Client: How does a small helical binder grip a site made mostly of loops, where exposed hydrophobic groups lie beside acidic side chains? The target is an FHA domain-containing protein from Plectus sambesii, and the binder has 65 residues.

Target sequence: MLRRYTPFGLETLNLSAKVTTIGSSNCDLTIESDSLEPQHAVIEYNPVSRSFWMKDLGTSSGTIVNGQPLYGTMELKQGDQIKFGYGPEYIFEVAAQPLRDASASRRTLPPTASRLPSMNE

Starting binder: HNNLTPAQRARIERLQRRYSRILERYLTLYKREVAARGPQSARAQRLKRLGLRAWYMLYYLAAQQ

Predicted starting complex, target first:
């Protein structure tokens, strides 16, 4: 999900388990800002790597991740700060159960790590 | 990257003041509506949407400086 502070409260934007489009109009996540293009960016989930990947759709205002211009496709990691055009920053966060990753290795008690004996700790 | 002329800077500052007042007004109306009918009221949601557009404009104007 993407989170941001606003004068109207904390906003949370949920990402699709497949493809999420982001832009100023007619997108899965619509941000009504003149600095975004109608189709600005795409976030895709890769079920093999279990990660989210983002790309800018060739916009003139660009996309900034952690203060660096986004070139090509980038894996999003917990806490990444994302700015579309000249708008406010969003924080990328992995929700606890966004994809129902049944593998215990991704939960608090993975069976393959030192967690096996410590699952009761 | 801020090679703005004095006239360009003055125009940006006028727009910043205008959108700041617009944002403040929508925020005031939003808080009043939330207190009266909750944040899920159709009017509260509309006030928030309009206020957010003003807030986004302030970010855009700040980037021009």
């Amino acid at each position: 999900m993407l989170r941001r502070y606003t004068p109207f409260g904390l906003e949370t934007l949920n990402l699709s388990a497949k493809v999420t489009t982001i832009g100023s109009s007619n997108c899965d996540l619509t941000i009504e800002s003149d600095s975004l293009e109608p189709q600005h960016a795409v976030i895709e989930y890769n079920p093999v790597s279990r990660s989210f990947w983002m790309k800018d759709l060739g916009t003139s205002s660009g996309t900034i991740v952690n203060g660096q211009p986004l070139y090509g496709t980038m894996e999003l990691k917990q806490g990444d700060q994302i700015k579309f055009g000249y708008g406010p920053e969003y924080i990328f966060e992995v929700a606890a159960q966004p994809l129902r990753d049944a593998s215990a290795s991704r939960r608090t008690l993975p069976p393959t790590a030192s967690r096996l004996p410590s699952m009761n700790e | 990257h801020n090679n703005l002329t004095p006239a360009q800077r003055a125009r940006i500052e006028r727009l910043q003041r205008r959108y700041s007042r617009i944002l403040e007004r929508y925020l005031t109306l939003y808080k009043r509506e939330v207190a009266a009918r909750g944040p899920q009221s159709a009017r509260a949601q509309r006030l928030k949407r309009l206020g957010l557009r003003a807030w986004y404009m302030l970010y855009y104007l700040a980037a021009q400086q």

Consultant: It has to cover the hydrophobic groups without stranding charges away from water. At the start, binder Leu23, Leu27, Tyr30, Lys48 and Leu52 surround target Phe8. Binder Lys48 and Arg53 form salt bridges with target Glu11 and Glu32, while the far end of helix 2 meets the target's Tyr86–Pro88 loop. All structures and binding effects here come from predictions, not laboratory measurements.

Client: The first trial combines Y56V and Y59F in helix 2. What happens?

Consultant: Predicted affinity increases, making this the current lead. Val56 retains target Ser33 and Pro88 but gives up tyrosine's wider reach, including a hydrogen bond to target Arg4. Phe59 keeps target Gly87 and Pro88 and adds Pro110 and Pro111. Less polar side chains may suit these prolines, though neither edit can be credited alone.

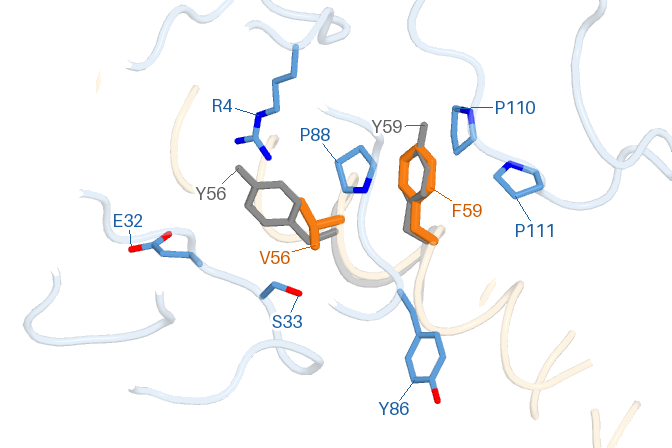
Y56V and Y59F near target Arg4, Ser33, Pro88, Pro110 and Pro111, with old side chains gray, new ones orange and target residues blue. Throughout, dashed lines are the polar contacts of just the one model drawn; the text counts only contacts that most of the models share.

Client: What about A63Y, near the end of helix 2?

Consultant: Predicted affinity decreases. Both residues touch target Tyr86, so the ring finds no new partner and may simply be too bulky.

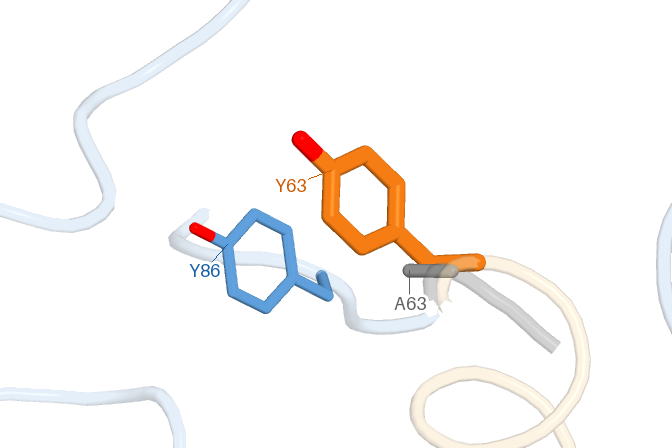
A63Y beside target Tyr86.

Client: And L27W in helix 1?

Consultant: Predicted affinity decreases sharply, and the binder cannot be placed reliably. Leucine rests against target Pro7 and Phe8, where tryptophan probably lacks room.

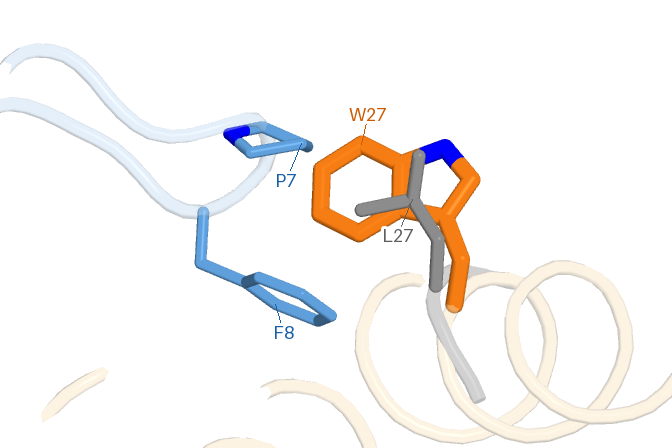
L27W overlaid on the earlier pose, with target Pro7 and Phe8.

Client: How does L27K fare with F59Y?

Consultant: The pair decreases predicted affinity. Lys27 still touches target Pro7 and Phe8, but brings charge to a hydrophobic patch. The pose shifts, Tyr59 loses target Pro110 and Pro111, and binder Trp55 loses target Thr108. Either edit could be responsible.

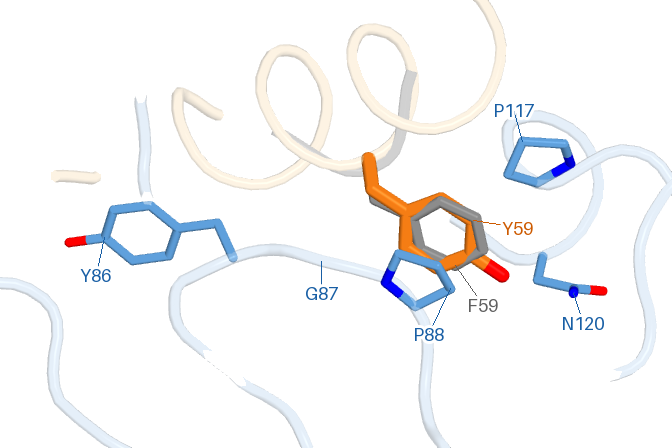
F59Y near target Tyr86, Gly87 and Pro88.

Client: What of L23M and A63L, one in each helix?

Consultant: There is a large decrease in predicted affinity, with no dependable pose. In the current lead, Leu23 meets target Pro7 and Phe8, and Ala63 meets target Tyr86. Both replacements are hydrophobic, so shape may be the trouble, but their effects cannot be separated.

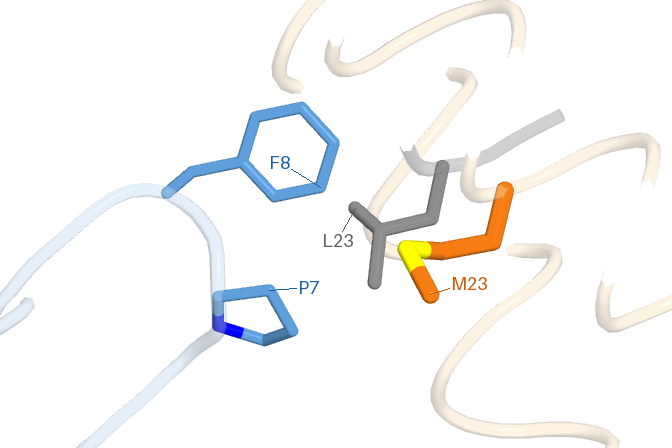
L23M beside target Pro7 and Phe8.

Client: What does M57K do in helix 2?

Consultant: It increases predicted affinity and joins the current lead. Methionine only grazes target Asp34, whereas lysine forms a salt bridge with it, the likely source of the gain. Binder Tyr60 also comes against Asp34, while binder Phe59 loses target Pro111.

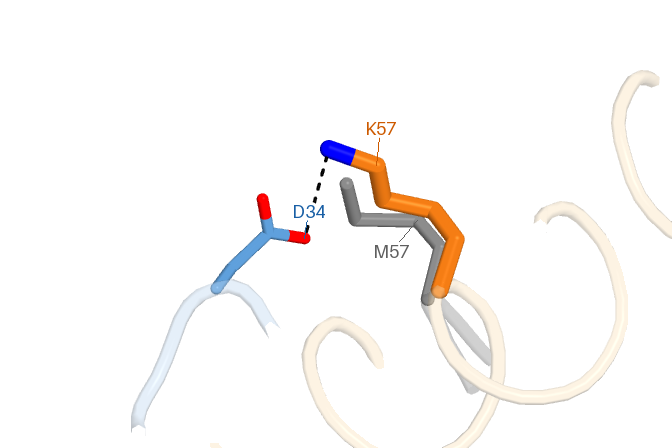
M57K beside target Asp34.

Client: Next is L27T, with Q40R in the binder's loop.

Consultant: Predicted affinity decreases. The shorter, more polar Thr27 keeps target Phe8 but loses Pro7. Position 40 has no lasting contact either way, so threonine is the likelier cause, though it is not isolated.

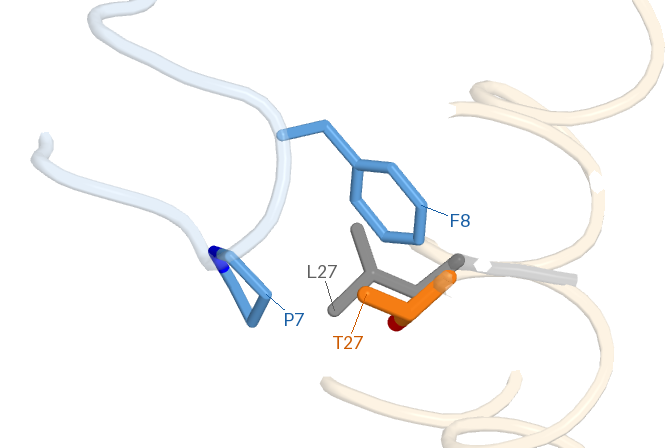
L27T beside target Pro7 and Phe8.

Client: What if F59G removes that side chain?

Consultant: Predicted affinity decreases greatly. Contact with target Gly87 and Pro88 disappears, and binder Arg53 and Lys57 lose their packing against target Glu32 and Asp34. The ring may steady this whole stretch, and glycine also tends to weaken helices.

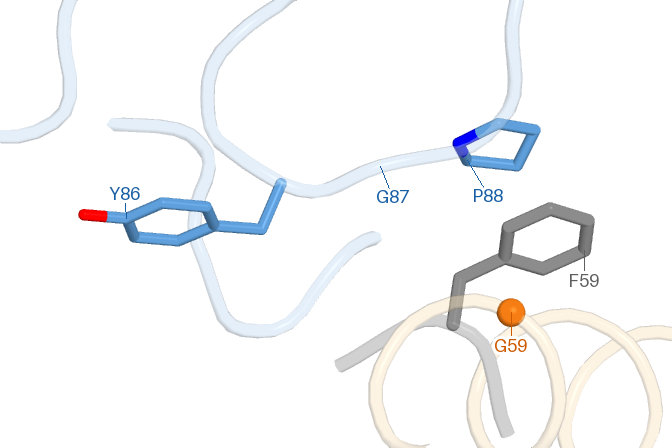
F59G beside target Tyr86, Gly87 and Pro88.

Client: And F59M?

Consultant: Again, predicted affinity decreases steeply. Methionine holds target Pro88 but not Gly87. Binder Tyr60 gains target Ser33's neighbour in the same loop, Ser35, while binder Lys57 loses its packing against target Asp34. A flexible hydrophobic chain seems a poor substitute for a flat ring.

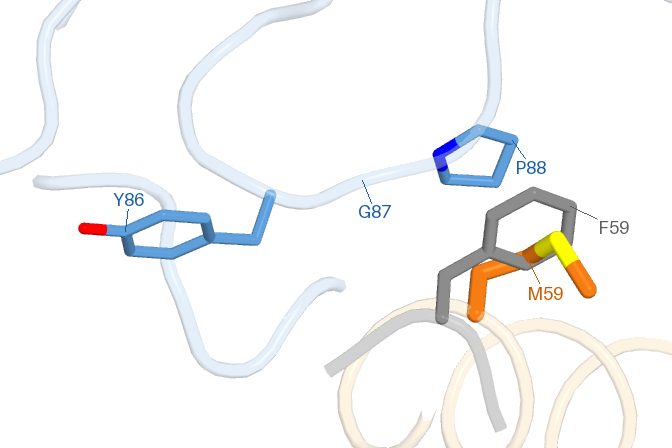
F59M beside target Tyr86, Gly87 and Pro88.

Client: How about K48N in helix 2?

Consultant: It brings a large decrease in predicted affinity and leaves the pose uncertain. Lysine lays its carbon chain against target Phe8 and pairs its charge with target Glu11. Short, neutral asparagine is poorly equipped for either job.

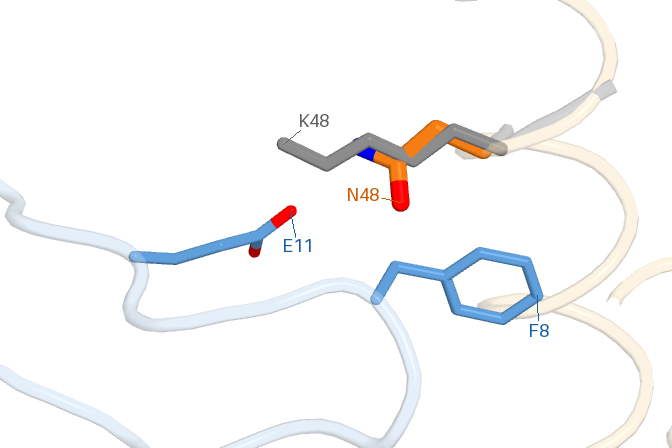
K48N overlaid on the earlier pose, with target Phe8 and Glu11.

Client: Further along that helix, what about R53H with Y60L?

Consultant: Together they decrease predicted affinity sharply. His53, shorter and mostly neutral, loses arginine's salt bridge to target Glu32 and finds no stable partner. Leu60 gives up target Asp34 and merely brushes target Tyr86. Both losses could matter.

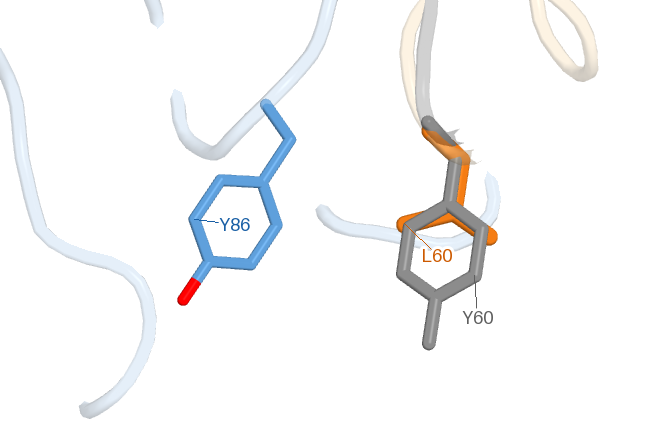
Y60L near target Tyr86.

Client: What does P39H change in the binder's loop?

Consultant: Predicted affinity is essentially unchanged, and the current lead stays. Neither residue engages the target consistently.

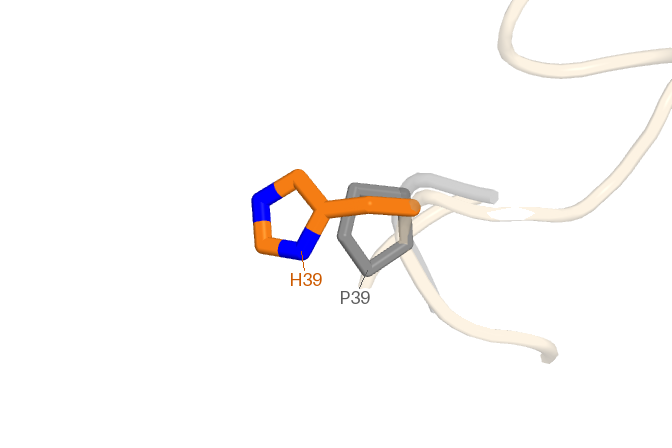
P39H, with no target residue close enough to draw.

Client: And L52R with Y60K, both in helix 2?

Consultant: Predicted affinity decreases greatly, and no trustworthy pose emerges. Leu52 normally lies against target Thr6 and Phe8, where arginine could bury a charge. Lys60 removes the ring that meets target Asp34. Their separate costs are unknown.

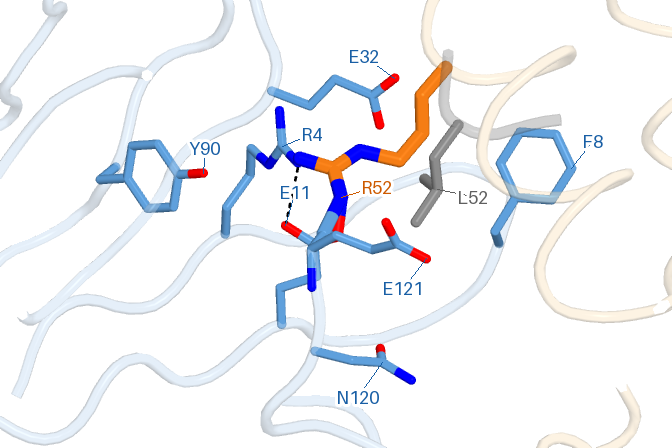
L52R with surrounding target residues including Arg4, Phe8, Glu11 and Glu32.

Client: What happens with L27I and L47E?

Consultant: Predicted affinity holds about level, so neither is kept. Isoleucine, the same size as leucine, preserves contact with target Pro7 and Phe8. Binder position 47, in helix 2, only skims Phe8 before and after, which may explain why a charge is tolerated.

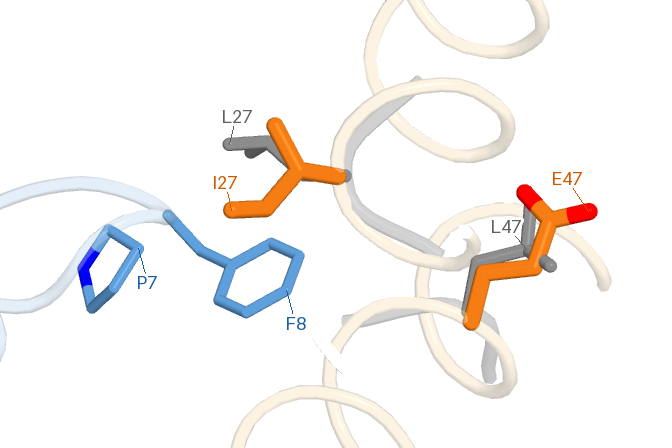
L27I and L47E near target Pro7 and Phe8.

Client: How does K48M do alongside F59Y?

Consultant: The decrease in predicted affinity is large. Met48 still touches target Phe8 but cannot form the salt bridge with Glu11. Tyr59 keeps target Gly87 and Pro88, yet the pose shifts and binder Lys57 no longer rests against target Asp34. The missing charge at 48 fits the K48N result, though tyrosine may contribute.

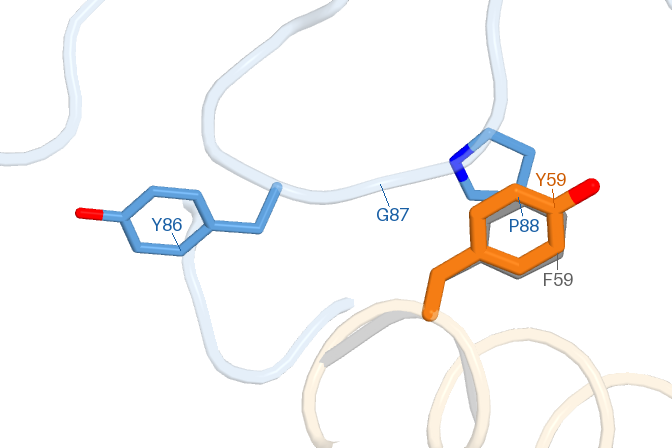
F59Y near target Tyr86, Gly87 and Pro88.

Client: What about P39A in the loop and L50R in helix 2?

Consultant: Predicted affinity hardly moves, and neither is adopted. Both positions lack persistent target contacts before and after.

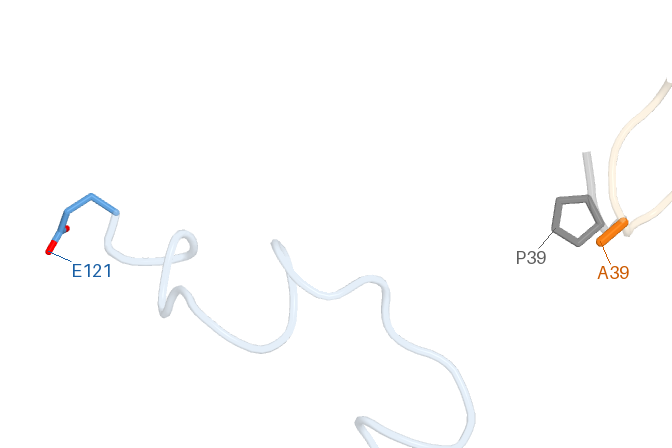
P39A with target Glu121.

Client: And R37W in helix 1?

Consultant: It leaves predicted affinity much the same. Neither side chain settles against the target. Binder Leu58 gains contact with target Pro110, without evident benefit, and the current lead stands.

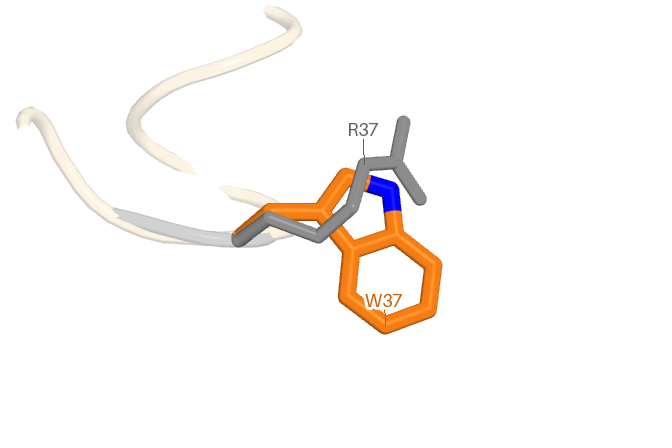
R37W, with no target residue close enough to draw.

Client: Which design is best overall?

Consultant: The one carrying Y56V, Y59F and M57K. Its predicted affinity increases greatly over the start, and its interface is modelled with confidence.

Final binder: HNNLTPAQRARIERLQRRYSRILERYLTLYKREVAARGPQSARAQRLKRLGLRAWVKLFYLAAQQ

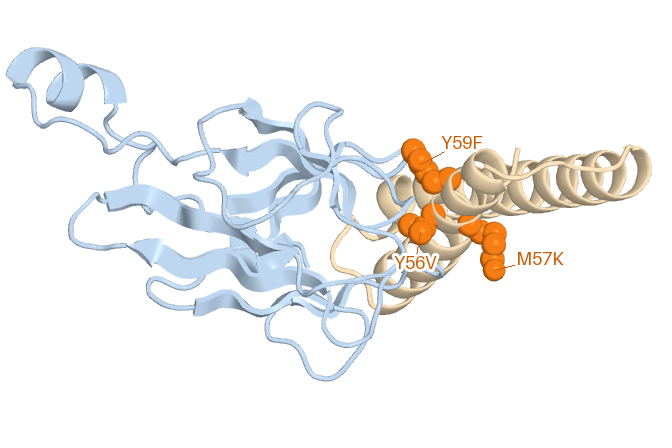
The final complex, with the target pale blue, the binder pale orange and side chains that differ from the start as orange spheres.

Client: So what does this target want from a binder?

Consultant: The predictions favor a fitted hydrophobic surface around target Pro7 and Phe8: binder Leu23, Leu52 and leucine or perhaps isoleucine at 27. Binder Tyr30 also meets Phe8, and binder Trp55 spans target Arg4 to Pro7 and Pro88, though neither is tested by an edit.

They favor long, positive side chains at binder positions 48, 53 and 57, facing target Glu11, Glu32 and Asp34 respectively, with Tyr60 also beside Asp34. Along the target's Tyr86–Pro88 loop, they favor compact Val56, aromatic Phe59 and small Ala63. The evidence for binder positions 23, 52, 53, 56 and 60 comes only from paired edits.

They argue against extra bulk at binder 27 or 63, losing the ring at 59, removing salt bridges and, more tentatively, putting polar groups at 27 or 52. The edits tried at binder 37, 39, 47 and 50 make little predicted difference.